The target is ribosomal silencing factor RsfS from Gammaproteobacteria, a protein that keeps the two ribosomal subunits from joining. Its site combines a largely hydrophobic strand surface, the neighboring loops and a short helix, with acidic residues around the edges.

Target sequence: MQIDALKTLVIEALEDVKANDITMLDVSRLTSVTDWMVVASGTSSRHISALANSVITAAKENGVPPLGVEGENGADWVLVDLGDLVVHLMLPQTRELYDLERLWADLPTDSTDVGAGECAEDGAEEVGEEVKA

The binder is an antibody Fv that starts as: VH: QVQLVQSGAEVKKPGASVKVSCKASGYTFTYSLFHWVRQAPGQGLEWMGRIMVFLGDIKYAPRLQDRVTMTRDTSTSTVYMELSSLRSEDTAVYYCARLPLPYPELLYWGQGTTVTVSS VL: DVVMTQSPLSLPVTLGQPASISCKSSQSVVLSHGMNALNWFQQRPGQSPRRLIYEASNRDSGVPDRFSGSGSGTDFTLKISRVEAEDVGVYYCMQILQIPETFGQGTRLEIK

A model of the two together, with the target as the first chain:
Amino acid sequence: MQIDALKTLVIEALEDVKANDITMLDVSRLTSVTDWMVVASGTSSRHISALANSVITAAKENGVPPLGVEGENGADWVLVDLGDLVVHLMLPQTRELYDLERLWADLPTDSTDVGAGECAEDGAEEVGEEVKA
Amino acid sequence: QVQLVQSGAEVKKPGASVKVSCKASGYTFTYSLFHWVRQAPGQGLEWMGRIMVFLGDIKYAPRLQDRVTMTRDTSTSTVYMELSSLRSEDTAVYYCARLPLPYPELLYWGQGTTVTVSS
Amino acid sequence: DVVMTQSPLSLPVTLGQPASISCKSSQSVVLSHGMNALNWFQQRPGQSPRRLIYEASNRDSGVPDRFSGSGSGTDFTLKISRVEAEDVGVYYCMQILQIPETFGQGTRLEIK
Repeated sequence: MQIDALKTLVIEALEDVKANDITMLDVSRLTSVTDWMVVASGTSSRHISALANSVITAAKENGVPPLGVEGENGADWVLVDLGDLVVHLMLPQTRELYDLERLWADLPTDSTDVGAGECAEDGAEEVGEEVKA
Repeated sequence: QVQLVQSGAEVKKPGASVKVSCKASGYTFTYSLFHWVRQAPGQGLEWMGRIMVFLGDIKYAPRLQDRVTMTRDTSTSTVYMELSSLRSEDTAVYYCARLPLPYPELLYWGQGTTVTVSS
Repeated sequence: DVVMTQSPLSLPVTLGQPASISCKSSQSVVLSHGMNALNWFQQRPGQSPRRLIYEASNRDSGVPDRFSGSGSGTDFTLKISRVEAEDVGVYYCMQILQIPETFGQGTRLEIK
């Protein structure tokens, strides 16, 4: 399944069960593990279980069985790994404490990308700043 | 079967660097939050920083941020803490601790690594 | 930095009796949804620390129910309903809301 179709599938599955505060984040520049991270809130552990089941069911029915599901029934936090997209379902307070979606918001907006062309930018710095992580 | 195994004790001279490793097993390594905590002899606990393996996000204790570097190697399921420009005050036991996401009720500790800085 | 102040610093207790440890923070450690970003740890002699309580009142997996945490805002308490010999050690509170995360100075619990 193409990533745009997978993103739509997940958002619709979450909206069908009335997830709160759905945030979709492109993490492909931060990690090689996945391309997209979705964070959404449920109002209770039961609601989180229903959200997780909706995503899992929709993904399986569309030929994208989850690579992993972490968190048990009754959990306040569930992780569903769909390969190219990872879903975090959390109570609002858990989401605030761990602040997953703000991790990349701390990156400088006047990044080295402007000053050096890439992570290894500026012609003189190409030798000294060929950075890959 | 969840384990955190740290590298062995080290003796260093002032001005040197030390790199402590913490190898994890159990749970998915990339879905982990690791903390580093140290304890000088006869003293309390001091938080040094944390690394979110999945995103590579790191927060350092501000008073250490100029000397500490935390890294991860997903191929070996290992996190590292390197402390440079060592001083006698850095003599301590260094602990890693792991919170496997999404299990806030679980926190696992390494056995500790003694680092002794002496002239 | 948020300063965490524990009392007492030394706590001799008779086996089977209750124990209570106070922790006060220099600033509120409450998140916007009412969660208290406060943990309690135990360190037995010669061992790594072990978390007992997270979010002020939730027991970690495998922690006996004789341990309980309470409090909110800036004032927190760890209670042991009946002290056992294995409870000897140093107990720390820790706030995790602000960077740097900070521990209290510790309370040494001993059997008298």

Numbering is sequential along each chain. Binder residues are marked VH or VL, and unmarked residues belong to the target. All structures and outcomes here are computed rather than measured.

## Histidine in CDR-H3

VH Y103→H replaces a tyrosine that lies against E70 and G71, hydrogen bonding to E70 and to the G71 backbone. Basically, the edit leaves predicted binding about where it was. The pose shifts, and histidine keeps only the bond to E70, which suggests that the G71 contacts are dispensable. The starting sequence remains the working design.

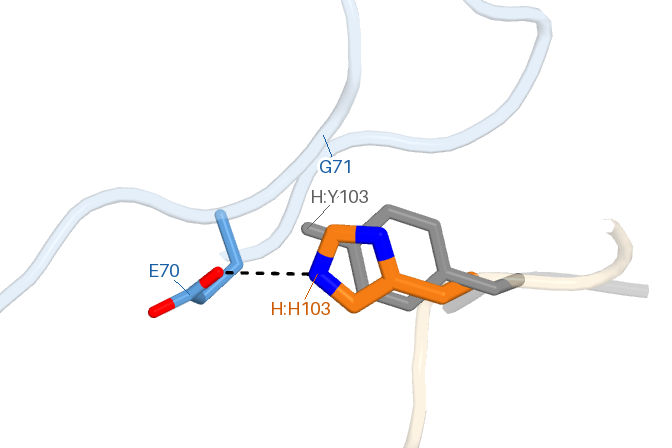
VH Y103→H beside E70 and G71, with the old side chain gray, the new one orange and target residues blue. Only one of the repeated predictions is pictured each time, with dashes for its possible hydrogen bonds; a bond that most other predictions lack is treated as absent in the text.

## Lysine in CDR-H3, tyrosine in CDR-L1

VH P102→K changes a proline nestled among E70, W77, V78 and L79, while VL S32→Y changes a serine that hydrogen bonds to E96 through both backbone and side chain. With these installed, the Fv is predicted to be a far inferior binder. No reliable pose emerges. Either larger residue could disrupt a close fit, but their effects cannot be separated.

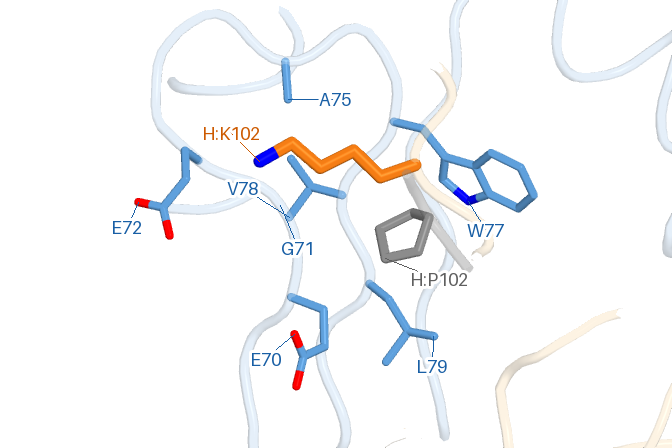
VH P102→K laid onto the working design's pose, near E70, W77, V78 and L79.

## Threonine and alanine in CDR-H3

VH L101→T alters a contact with W77, and VH Y103→A removes the ring beside E70 and G71. Following these edits, the modelled complex shows impaired binding. Threonine still meets W77, but alanine only grazes G71, and VH L99 leaves Y98. Since histidine is tolerated at VH 103, the missing E70 bond is a plausible cause, though threonine may contribute.

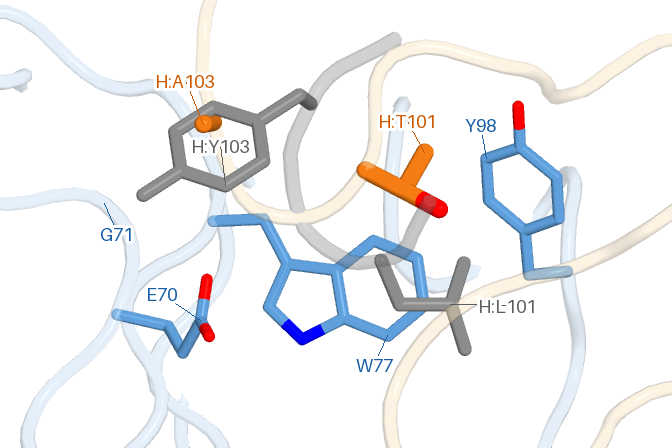
VH L101→T and VH Y103→A with E70, G71, W77 and Y98.

## Valine in CDR-H2

VH L55→V shortens a leucine that touches V27, M37, L103 and W104. Basically, the edit pushes predicted binding neither way, so the working design keeps leucine. Valine holds on to V27 and trades the other contacts for L30. This hydrophobic patch seems to accept more than one aliphatic shape.

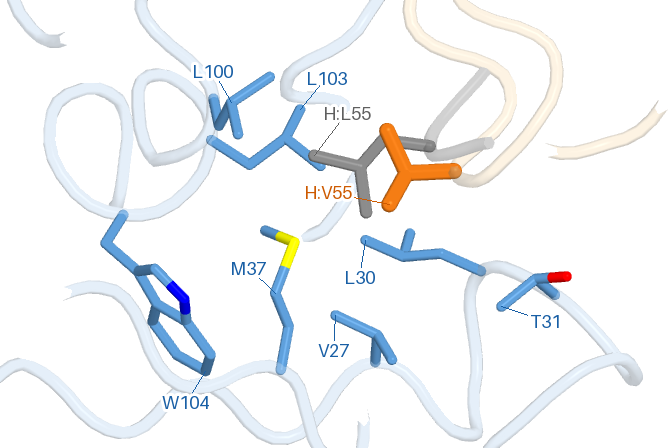
VH L55→V among V27, L30, M37, L103 and W104.

## Isoleucine in CDR-H1, serine in CDR-H3

VH L33→I reshapes a residue resting on Y98, and VH Y103→S again replaces the partner of E70 and G71. With both installed, the mutant is expected to prove an inferior binder. Isoleucine still reaches Y98, but serine makes no lasting contact, the pose moves, and VH F54 loses V86. The result again fits a need to reach E70, without isolating it.

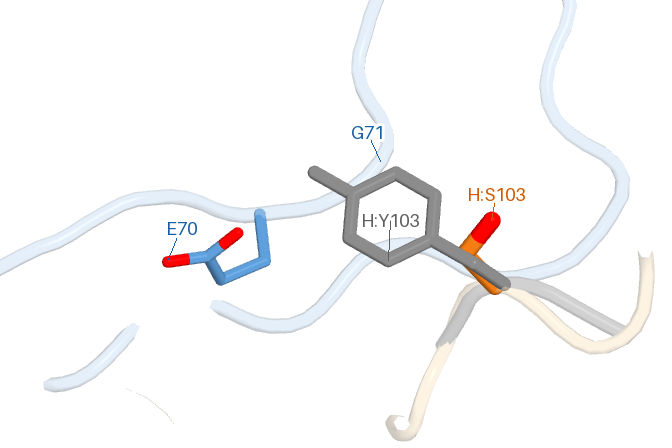
VH Y103→S beside E70 and G71.

## Glycine in CDR-H1, valine in CDR-L3

VH Y31→G removes a side chain that covers L79 and hydrogen bonds to D81, while VL I96→V trims one that touches L97. Following the pair, the complex shows severely impaired binding in the prediction. The mutant cannot be placed with confidence. Losing a whole tyrosine is the larger chemical change and the likelier cause, although neither edit is tested alone.

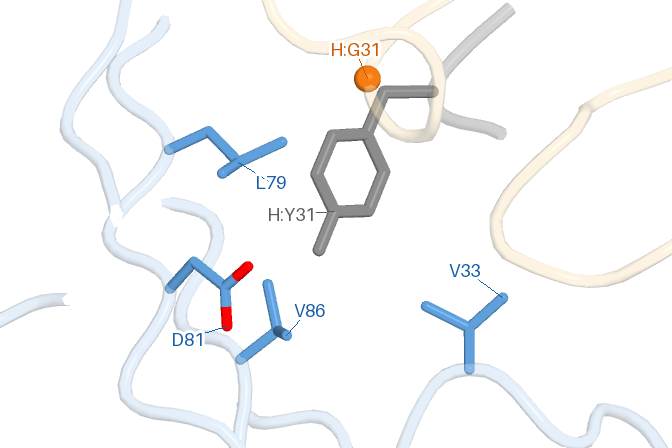
VH Y31→G with V33, L79, D81 and V86.

## Two leucines in CDR-L1

VL V30→L changes a residue with no stable target contact, and VL M35→L changes one lying on Q93 and L97 of the helix. Basically, the pair pushes predicted binding upward, and this mutant becomes the working design.

VL L30 stays off the target, and VL L35 keeps the same partners. The pose shifts, however: VH M52 gains L103, VL E55 gains L97, and the VL H33 backbone bonds to E96, while VH L33 loses Y98. One or both leucines may settle the loop more favorably against the helix.

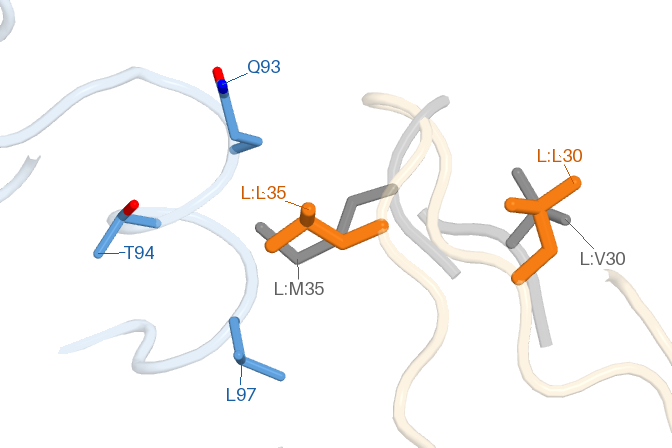
VL V30→L and VL M35→L with Q93, T94 and L97.

## Glycine and tyrosine in CDR-H2

VH R50→G removes an arginine that touches V131. VH F54→Y adds a hydroxyl to a residue that sits on V33, T34 and V86 and bonds to T31 through its backbone. With these installed, the Fv is predicted to be a superior binder, and both edits carry forward.

Tyrosine keeps T31 and V33, gives up T34 and V86, and hydrogen bonds to H88. Glycine has no persistent contact, and VH M52 loses L103. The gain could come from the new bond or from removing a bulky, charged arginine.

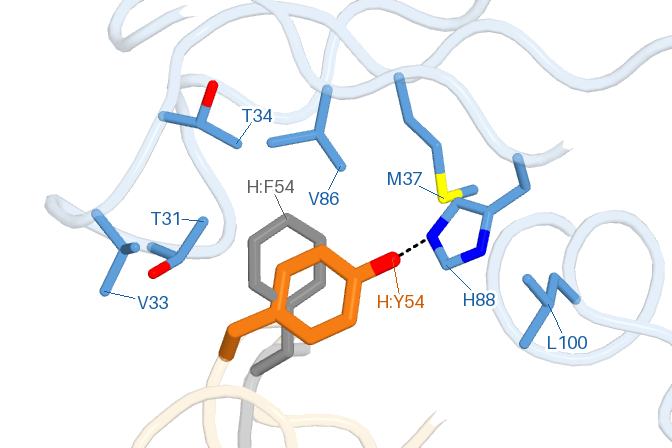
VH F54→Y among T31, V33, T34, V86 and H88.

## Position 54 in each chain

VH Y54→W enlarges the ring that bonds to H88, and VL Y54→T replaces a framework tyrosine that just brushes Y98. Following these edits, the complex shows weaker computed binding. Tryptophan keeps the T31 bond and spreads over V33, T34, M37, V86 and H88, but no longer bonds to H88. Threonine is off the target.

In the shifted pose VH P104 gains W77, while VL L35 loses L97 and VL E55 loses a hydrogen bond to Y98. The extra packing apparently fails to offset these losses, for which either edit could be responsible.

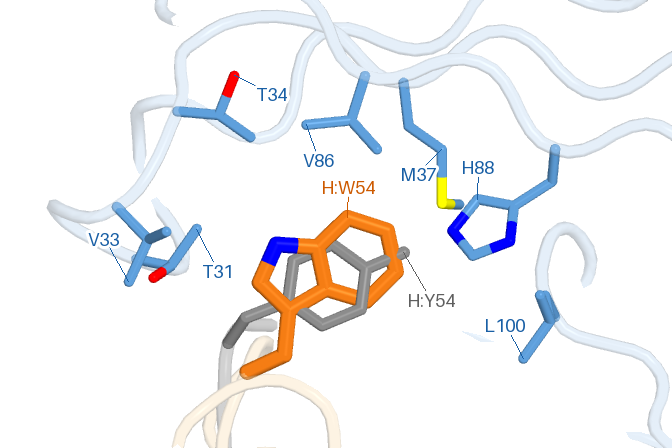
VH Y54→W with V33, T34, M37, V86 and H88.

## Methionine in CDR-H2

VH Y54→M exchanges the same tyrosine, with its V33 contact and H88 bond, for a flexible nonpolar chain. Basically, this single edit pushes modelled binding upward, and it joins the working design. Methionine retains the backbone bond to T31 and fits against V33, T34 and V86. Elsewhere, VH Y31 gains E70 and framework VH R72 bonds to T31. The H88 bond is evidently optional, and a pliable side chain may let its neighbors seat better.

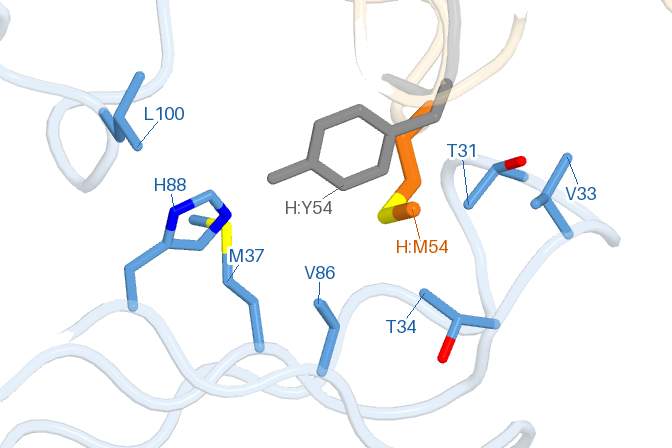
VH Y54→M with T31, V33, T34, V86 and H88.

## Tyrosine in CDR-H1, threonine in CDR-H2

VH F34→Y changes a residue in faint contact with V131, and VH L55→T changes the leucine now resting on V27 and M37. With both installed, the Fv is expected to be an inferior binder. Tyrosine does not engage the target, while threonine touches V27 and W104. Similarly sized valine is tolerated in an earlier background, so threonine's polarity may be the problem, though VH F34→Y could also carry a cost.

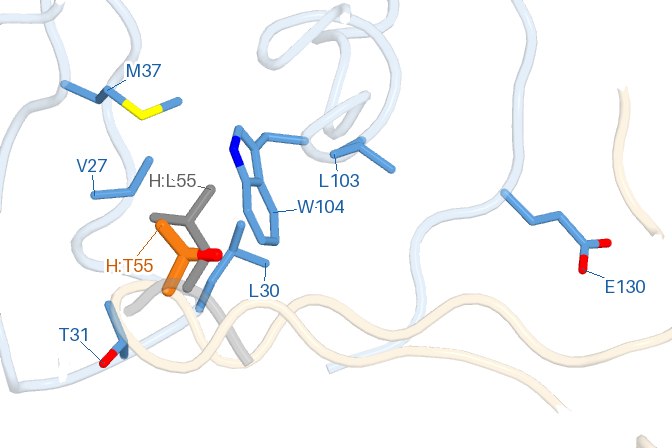
VH L55→T among V27, M37 and W104.

## Lysine in CDR-L1, glutamine in CDR-L3

VL A37→K lengthens a residue that skims the target's L97, and VL L97→Q replaces one with no regular target partner. Following these edits, the modelled complex shows greatly impaired binding. Lysine presses on the target's L97, the pose shifts, VL I96 loses that same leucine, and VL E55 loses its Y98 bond. A long, charged side chain may crowd this hydrophobic face of the helix, and glutamine could also disturb its own loop.

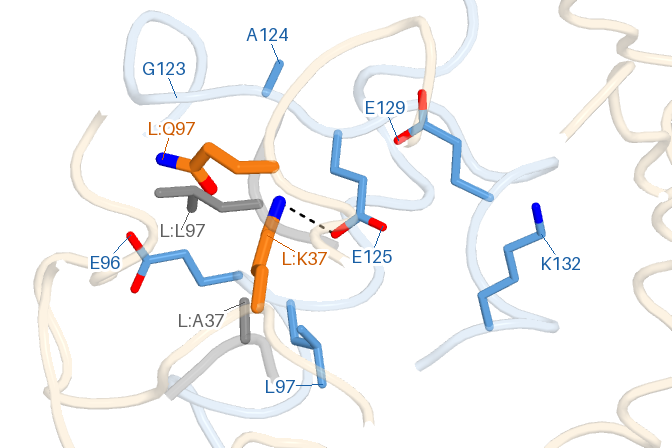
VL A37→K and VL L97→Q with the target's E96, L97, E129 and K132.

## Asparagine and tyrosine in CDR-H2

VH M54→N replaces the methionine on V33, T34 and V86, while VH D57→Y replaces an aspartate lying against W104. Basically, the pair pushes predicted binding sharply downward. Asparagine keeps only the backbone bond to T31, and tyrosine makes glancing contact with W104 and D106. Lost packing at both positions probably contributes, with a short polar amide poorly suited to the two valines.

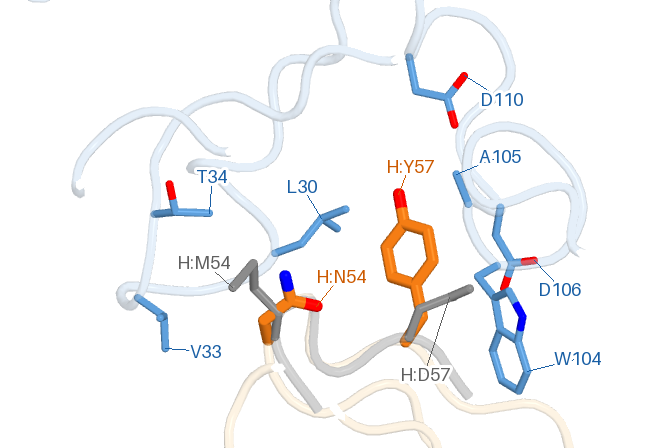
VH M54→N and VH D57→Y with V33, T34, W104 and D106.

## Tyrosine in CDR-H1, isoleucine in CDR-L1

VH F34→Y, at the fringe of V131, is now paired with VL L31→I, at a leucine touching E96 and L97. With these installed, the mutant is predicted to prove a much poorer binder. Isoleucine keeps both partners and tyrosine has none. The pose moves, VL S32 loses its backbone bond to E96, and VH K59 approaches the likewise positive R102. Branching near the backbone may distort CDR-L1, but the tyrosine's share is unknown.

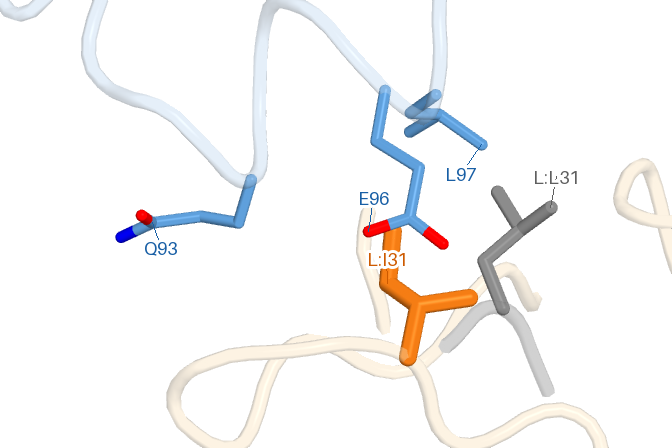
VL L31→I beside Q93, E96 and L97.

## Arginine in CDR-H1, threonine in CDR-L1

VH F34→R puts a charge at the position bordering V131. VL H33→T replaces a histidine that lies on P92, Q93 and E96 and hydrogen bonds to E96. Following these edits, the complex shows heavily impaired computed binding.

Threonine preserves the E96 bonds but loses P92, and arginine finds no steady partner. VH Y31 trades E70 for V86, VH M54 loses T34, and VH L55 loses M37. These scattered changes suggest that arginine disturbs packing beneath the VH loops, though its effect is not isolated.

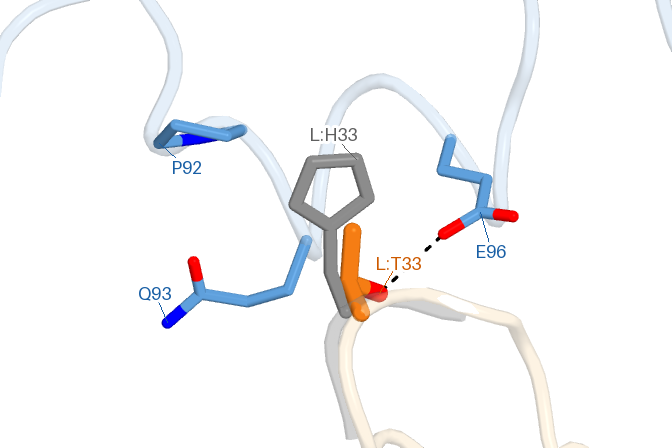
VL H33→T beside P92, Q93 and E96.

## The resulting design and what RsfS wants

The best design overall is the VH Y54→M mutant, which is predicted to bind far better than the start and has a confidently modelled interface. Its net edits are VH R50→G, VH F54→M, VL V30→L and VL M35→L.

Its sequence is: VH: QVQLVQSGAEVKKPGASVKVSCKASGYTFTYSLFHWVRQAPGQGLEWMGGIMVMLGDIKYAPRLQDRVTMTRDTSTSTVYMELSSLRSEDTAVYYCARLPLPYPELLYWGQGTTVTVSS VL: DVVMTQSPLSLPVTLGQPASISCKSSQSVLLSHGLNALNWFQQRPGQSPRRLIYEASNRDSGVPDRFSGSGSGTDFTLKISRVEAEDVGVYYCMQILQIPETFGQGTRLEIK

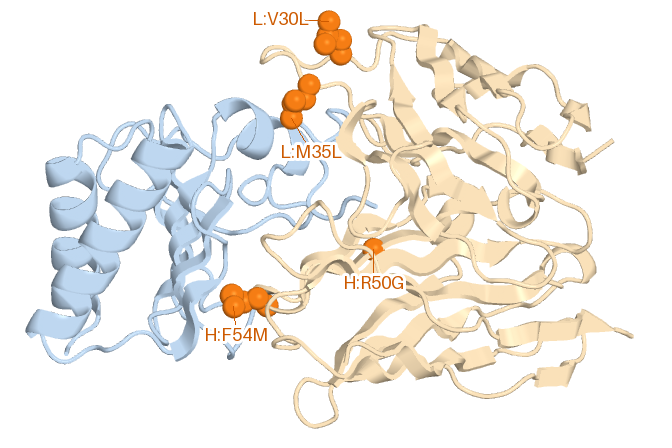
The final complex, with the target pale blue, the binder pale orange and side chains that differ from the start as orange spheres.

The predictions favor nonpolar packing bordered by hydrogen bonds to the target's acidic residues. In CDR-H2, that means methionine at VH 54 against V33, T34 and V86, and leucine or valine at VH 55 beside V27. Across the strands, they favor keeping VH Y31 on L79 and D81, compact VH P102 by W77, and a residue at VH 103 that can bond to E70, such as tyrosine or histidine.

On the helix, the favored arrangement has VL L31, VL L35 and VL I96 around L97, VL S32 and VL H33 bonding to E96, and VL E55 bonding to Y98. The target's tail, E129 to A133, also meets both chains in the model, though no edit isolates its value.

The predictions discourage small polar residues at VH 54 and VH 55, very short ones at VH 31 and VH 103, lysine at VH 102 or VL 37, changes at VL 31 to VL 33, and replacement of VH F34. Each of these cautions rests on paired edits, so it is less certain than a single-edit comparison.